The starting design was a 114-residue nanobody, modelled against an adhesin from Oxalicibacterium, or possibly one domain of it.

Target sequence: MFKYLMAIPASLALLATMPAQASDITVICNVQQTTDGKPQASFKRRYEIDLEPRYFKTSVDTGKGFLGEQEGFPQDINASRIVFVDDGEIMQYYDRSNGEYFYQDVSANIEATGTCTEKTAAPKPDAVKPLPARE

Starting design: QVQLVESGGGLVQAGGSLRLSCAASGSTSGIYLTGWYRQAPGKQRELVAAIASNGGTDYADSVKGRFTLSRDNAKNTVYLQMNSLKPEDTAVYYCNVKDDYSYWGQGTQVTVSS

Predicted structure:
Amino acid sequence: MFKYLMAIPASLALLATMPAQASDITVICNVQQTTDGKPQASFKRRYEIDLEPRYFKTSVDTGKGFLGEQEGFPQDINASRIVFVDDGEIMQYYDRSNGEYFYQDVSANIEATGTCTEKTAAPKPDAVKPLPARE
Amino acid sequence: QVQLVESGGGLVQAGGSLRLSCAASGSTSGIYLTGWYRQAPGKQRELVAAIASNGGTDYADSVKGRFTLSRDNAKNTVYLQMNSLKPEDTAVYYCNVKDDYSYWGQGTQVTVSS
């Protein structure tokens, strides 16, 4: 049932005059980092995430606005977590079940945690196209 | 707005190869994600592969190691190289690009005979 909700009917494409630059979810996290066990200045991290196909953009605000945008593909999206990286050296995820962010780089002795606010947006509209024939 | 032209589908024997092309034109500077999807008769459309503006790629498990995405930025064209084709790869293949909107191509038929 829910899978066809991703396919917005062509008749709803009449809403294409509205702004449509929304990712599926936007997450803003207040992050506290330690390096070699020493606290660093906190910062904000933003994720703009598409769930299908999976994709993200991320940027950081250390006081001058969100900068340093990077993009990629989450390694995994499951019922509770969006795992951005898990390569044996770096772990980075956002947990939707509790609103928490985690980052660890073991070799650099960096660890970061954060609490996040999630905002869900309407799906991106398709461009106007002819209605497909029934069957 | 963006216009898409797909090409490269056809009939091929199992074990063969095809290369699909998705050429984008129009206002292409905002495109951040290009993907290939496929739909076989009686099945739901599924993601095959995607490429981000930084060149990173993501593949469905069923095609990893056999299919390769690449991009020619000068031509605004994304290619899907499909090797070691199997009958279960038979489907209509659709290109999708994303910017402010999601744009779909018309589809190109790929048929893999045993």

All structures and outcomes below were computed rather than measured, and real binding may differ. Both chains are numbered sequentially, without an antibody numbering scheme; residues are the binder's unless marked as the target's.

In CDR1, Y32 hydrogen-bonded to target D50 and lay against target Y55 and K124. L33 joined the CDR2 residues A50, A52 and D58 around target F73. S53 and N54 hydrogen-bonded to target E71, and D58 formed a salt bridge with target R54. Framework L47 and CDR3 K98 touched target P53. Further along CDR3, S102 paired backbone to backbone with target P125 and A127, flanked by Y101 and Y103.

The mutant N54H+D58T was predicted to be severely damaging. H54 still hydrogen-bonded to target E71, but the backbone-mediated bonds from positions 53 and 54 disappeared as the binder shifted. T58 retained target F73 but, being uncharged, could not form the salt bridge. Either change could have been responsible.

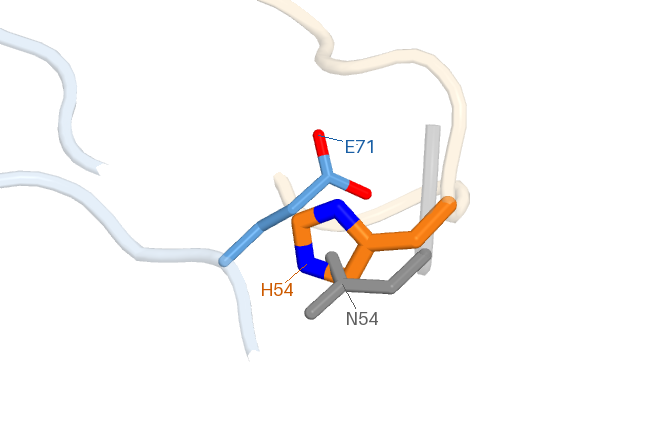
N54H beside target E71, with the old side chain in gray, the new one in orange and target residues in blue. Each close-up shows one of several predicted models, with close polar atoms joined by dashes; some don't hold up in repeat predictions, and the text doesn't count them.

Y32A+S102P+Y103L came out behind the starting design in the prediction. The pose moved, and neither A32 nor L103 kept a stable contact. P102 lost the pairing with target P125 and A127, plausibly because proline has no backbone NH to donate.

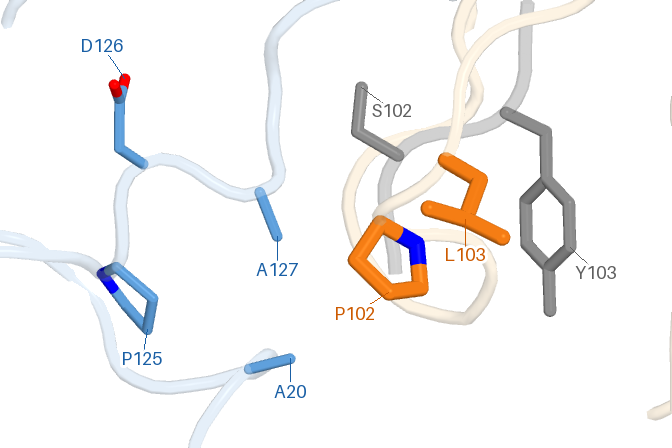
S102P and Y103L with target A20, P125, D126 and A127.

Predicted affinity fell sharply with Y32M+D100Y+Y103W, and no reliable pose emerged. Methionine lacked the hydroxyl that Y32 had offered target D50, while larger rings replaced D100, at the edge of the interface, and Y103, against target A127. Their separate effects could not be resolved.

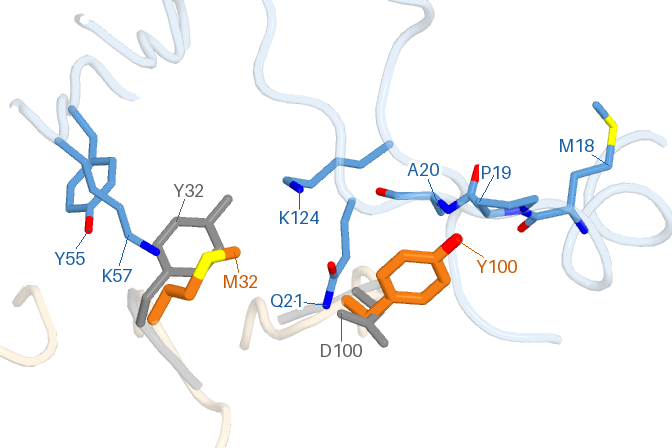
Y32M and D100Y laid onto the earlier pose, near target A20, Q21, Y55 and K124.

S53H+T57Y came out far behind in the prediction. H53 kept a side-chain bond to target E71 but lost its backbone bond, and the contacts of N54 rearranged in the shifted pose. Y57, like the threonine before it, only grazed target F73, so its ring apparently added little.

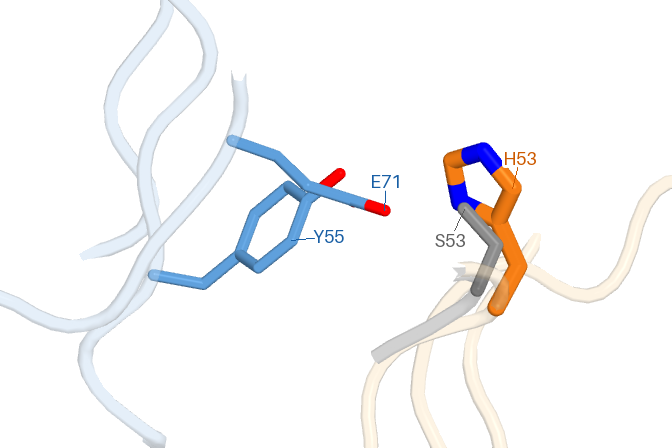
S53H with target Y55 and E71.

Y32M+S102R was predicted to be highly damaging and could not be placed with confidence. It removed the tyrosine bond to target D50 and put a long, positive side chain where serine had paired with the target backbone. Nearby target K124 may have disfavored that charge.

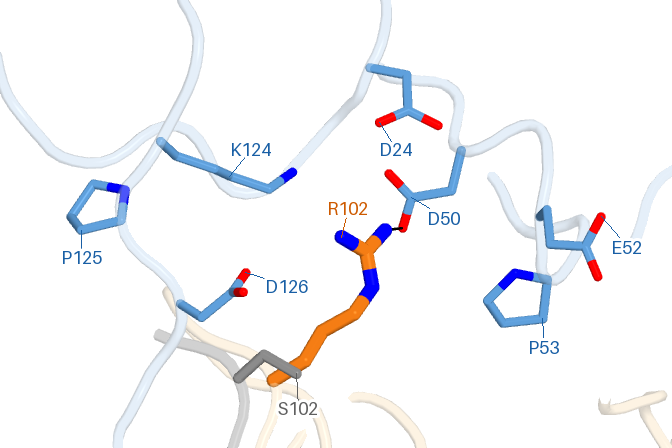
S102R with target D50, E52, K124, P125 and D126.

With D58N+D100T, predicted affinity fell. The binder shifted, and N58 stayed against target F73 without the salt bridge, while T100 remained peripheral. Asparagine probably gave up the charge pairing without adding useful nonpolar surface.

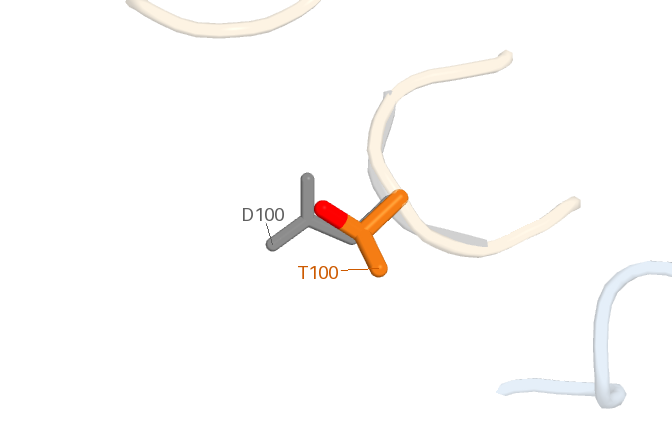
D100T, with the old binder laid onto the new pose and no target residue close enough to be drawn.

L33R+S53R+N54T came out far behind in the prediction, with no dependable pose. It replaced both residues bonded to target E71 and put a charge where leucine had lain against target Y55 and F73. That aromatic patch may have suited arginine poorly, although L33R was not tested alone.

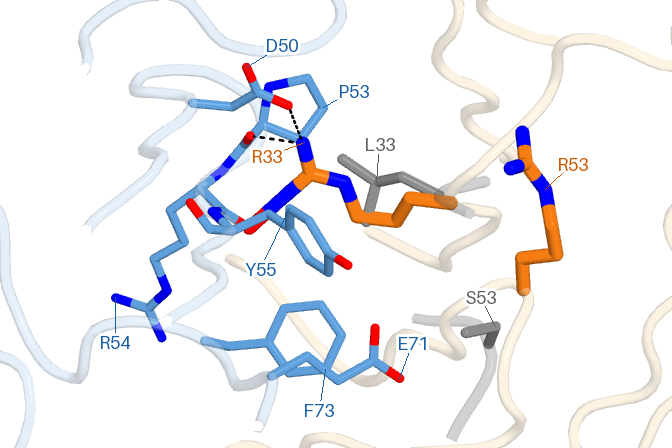
L33R and S53R with target D50, Y55, E71 and F73.

S53K+D58L was predicted to be advantageous and became the running best. K53 lost the serine's side-chain bond to target E71 but kept the backbone bond. L58 exchanged the salt bridge for packing against target R54 and still touched target F73. In the adjusted pose, L33 reached target P53 while K98 left it. Leucine may have suited the aromatic ring and the arginine's aliphatic stem, and lysine the acidic target E71, but the two contributions were not separated.

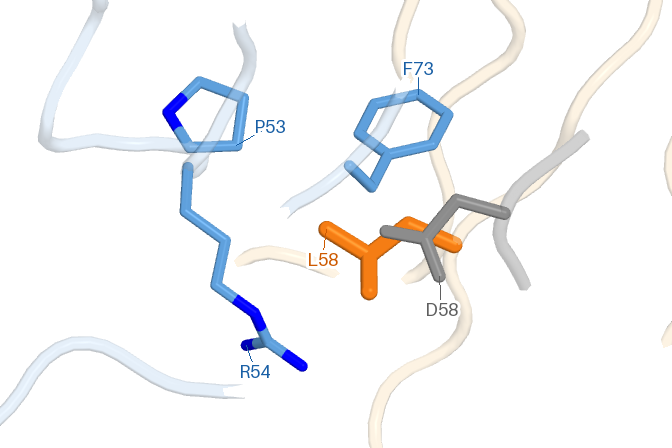
D58L with target P53, R54 and F73.

Against this new running best, L33S+I51S+D99Y lowered predicted affinity steeply and gave no credible pose. I51 and D99 had made only glancing contacts, whereas L33 had covered target P53, Y55 and F73. A small, polar serine probably filled that space poorly, though the other changes could have disturbed the loops.

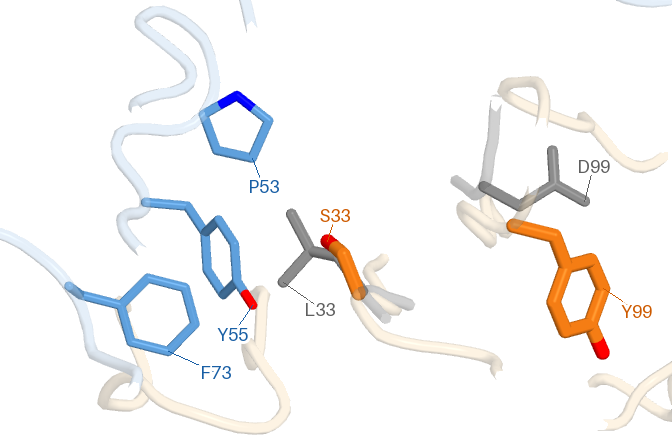
L33S and D99Y laid onto the earlier pose, with target P53, Y55 and F73.

Y32F+Y103H came out behind in the prediction. F32 still lay against target Y55 and K57 but, lacking a hydroxyl, lost the bonds to target D50 and K124. H103 left target A127, and the shift also broke the bonds from S102 to target P125 and from framework W104 to target D126. The ring alone seemed an incomplete substitute for Y32.

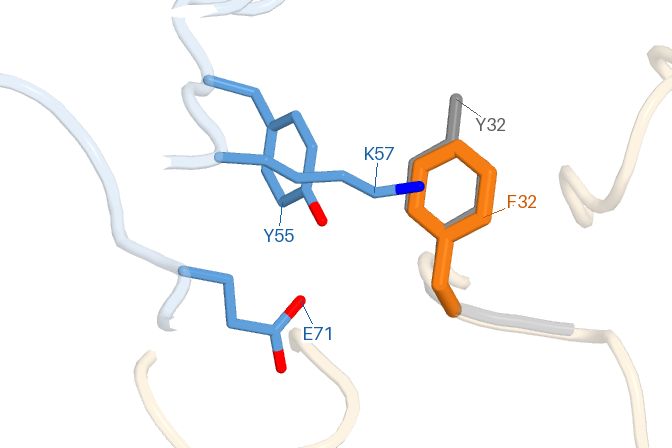
Y32F with target Y55, K57 and E71, the old binder laid onto the new pose.

A large drop in predicted affinity accompanied A52M+L58N+Y101G. M52 reached beyond target F73 to target Y55, E71 and G72, but the binder moved and N54 lost its bond to the backbone of target E71. N58 gave up target R54, and G101 had no side chain to cover target P125 and A127. The methionine's wider reach evidently did not compensate.

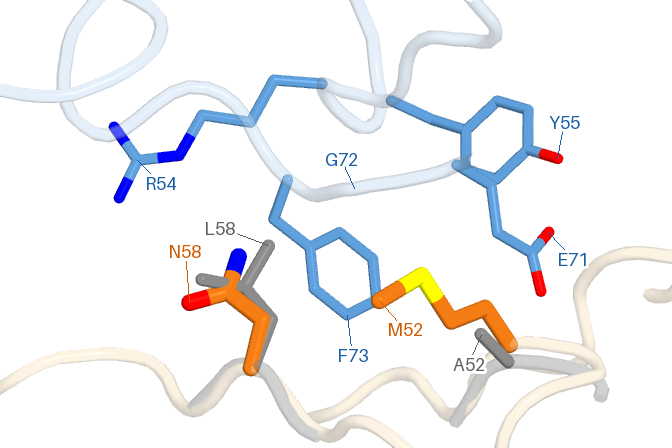
A52M and L58N with target R54, Y55, E71, G72 and F73, the old binder laid onto the new pose.

A50N+N54R+Y101G was also predicted to be severely damaging. N50 still touched target F73, but R54 lost the asparagine's bond to the backbone of target E71, and G101 made no lasting contact. The altered pose took L33 and L47 off target P53 and brought K98 close to target K124, a probably unfavorable meeting of like charges.

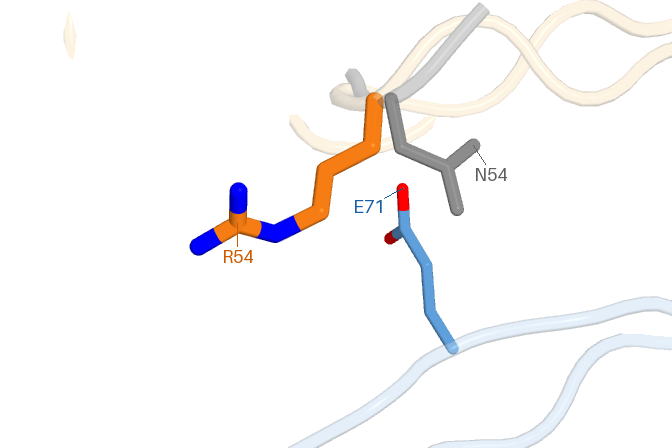
N54R with target E71, the old binder laid onto the new pose.

Predicted affinity rose with K53R+Y101M+S102N, which was carried forward as the running best. R53 kept the backbone bond to target E71, and M101 covered target P125 and A127 as tyrosine had. N102 preserved the backbone pairing while adding packing and hydrogen bonds with target D126 and K124, the latter through the target's backbone. K98 regained target P53, and Y32 stopped packing against target K124. The new contacts pointed to the asparagine amide, which can both donate and accept hydrogen bonds, although no mutant isolated it.

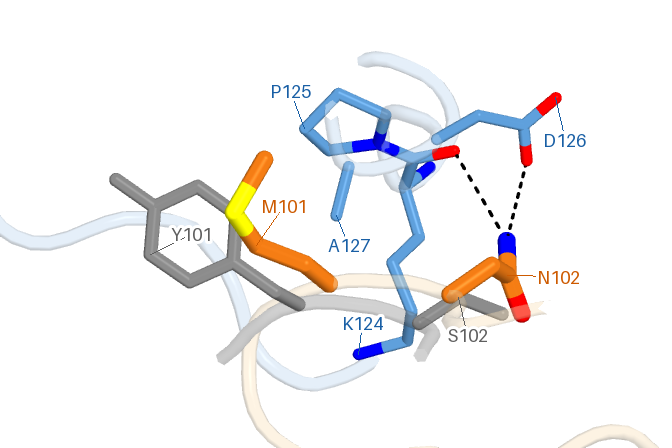
S102N and Y101M with target K124, P125, D126 and A127.

Y32V+L58S+D100R came out far behind this running best in the prediction, and its placement was uncertain. Valine could not reproduce the bonds that Y32 now made to target D50, K124 and the backbone of target A22. Serine offered little to pack against target R54 and F73, and the arginine replaced a marginal contact.

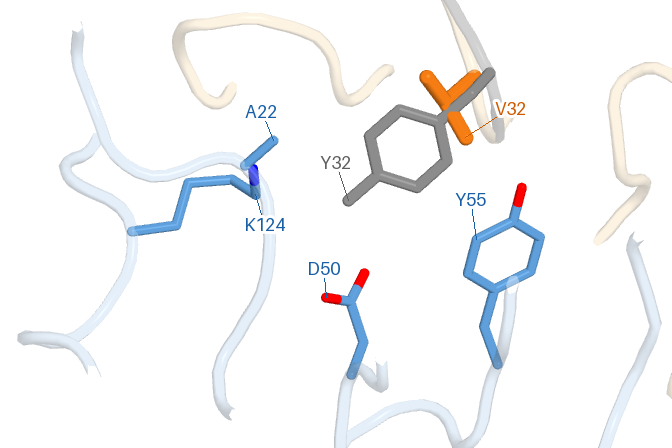
Y32V laid onto the earlier pose, with target A22, D50, Y55 and K124.

Y32F+L58P+Y103N was predicted to be highly damaging, again without a trustworthy pose. It removed the Y32 hydroxyl, the leucine against target R54 and F73, and the ring against target A127. Proline may also have strained the binder's backbone.

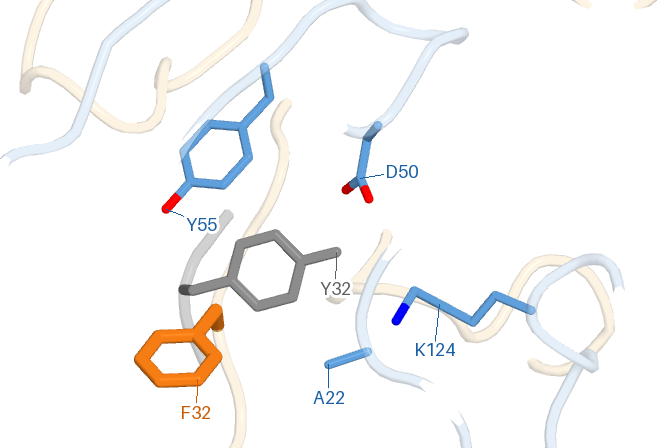
Y32F laid onto the earlier pose, with target A22, D50, Y55 and K124.

For N54H+M101W+Y103W, predicted affinity declined. H54 stayed bonded to target E71 but no longer to its backbone. W101 extended its packing to target D126, and W103 retained target A127. However, N102 lost its bond to target D126 and A50 left target F73, so the added bulk may have displaced better interactions.

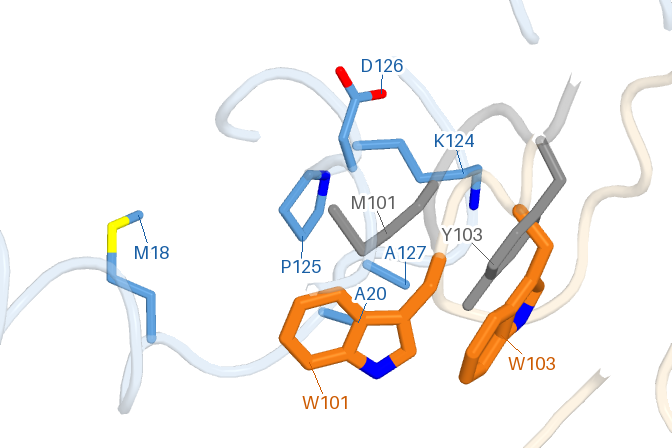
M101W and Y103W with target A20, K124, P125, D126 and A127.

L58D+N102D came out far behind in the prediction, although D58 restored the salt bridge to target R54. D102 lost the asparagine's whole network and merely brushed target A127, while D99, M101 and W104 lost contacts along the same target loop. Aspartate cannot donate a side-chain hydrogen bond and was probably repelled by target D126.

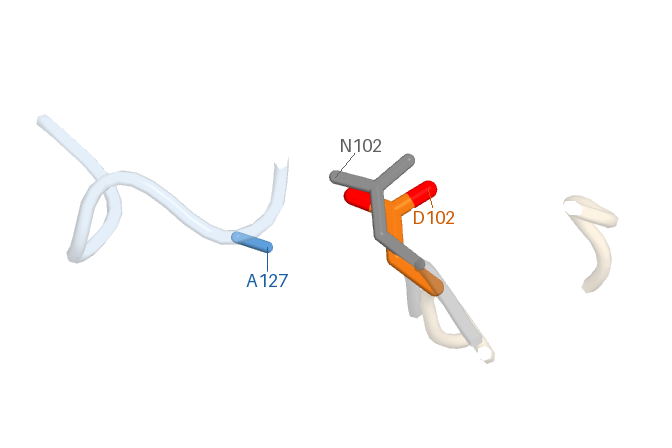
N102D with target A127, the old binder laid onto the new pose.

Predicted affinity fell steeply with A50Y+L58F+N102W. F58 kept the leucine's partners, but Y50 touched target P53 instead of F73. W102 lay against target P53 and A127, without the asparagine's hydrogen bonds. The larger rings apparently forced a different pose, which a new salt bridge from K98 to target D50 did not offset.

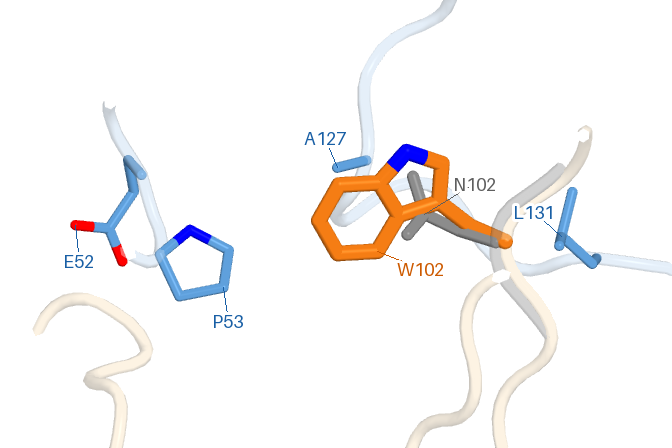
N102W with target E52, P53, A127 and L131, the old binder laid onto the new pose.

The best design overall carried S53R+D58L+Y101M+S102N relative to the start. It came out far ahead of the starting design in the prediction, and its interface was modelled with confidence.

Final design: QVQLVESGGGLVQAGGSLRLSCAASGSTSGIYLTGWYRQAPGKQRELVAAIARNGGTLYADSVKGRFTLSRDNAKNTVYLQMNSLKPEDTAVYYCNVKDDMNYWGQGTQVTVSS

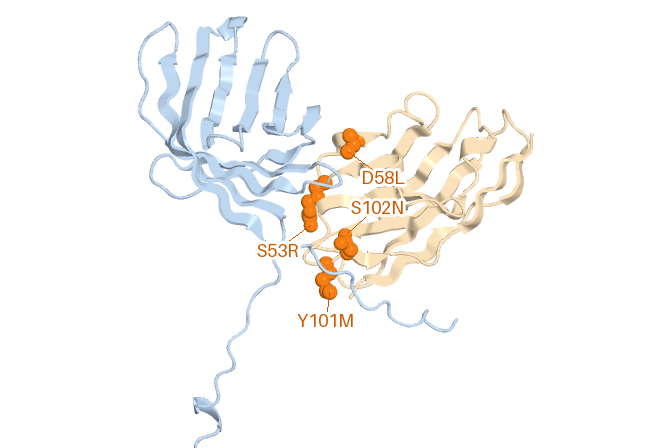
The final complex, with the target in pale blue, the binder in pale orange and side chains differing from the start as orange spheres.

Because every mutant combined changes, the preferences at single positions remain inferences. The predictions favored nonpolar side chains of modest size around target P53, Y55 and F73: leucine at binder positions 33, 47 and 58, and alanine at 50 and 52. A salt bridge to target R54 appeared dispensable when leucine packed there. They also favored tyrosine at 32, with its ring on target Y55 and its hydroxyl near target D50 and K124. At target E71, they favored asparagine at 54 and lysine or arginine at 53, with the backbone bonds intact.

Along target K124 to A127, the predictions favored backbone pairing and a neutral amide at 102, flanked by methionine or tyrosine at 101 and tyrosine at 103. They disfavored mutants that replaced Y32, L33, N54 or Y103, enlarged A50 or A52, put glycine or tryptophan at 101, or placed proline, tryptophan or a charge at 102.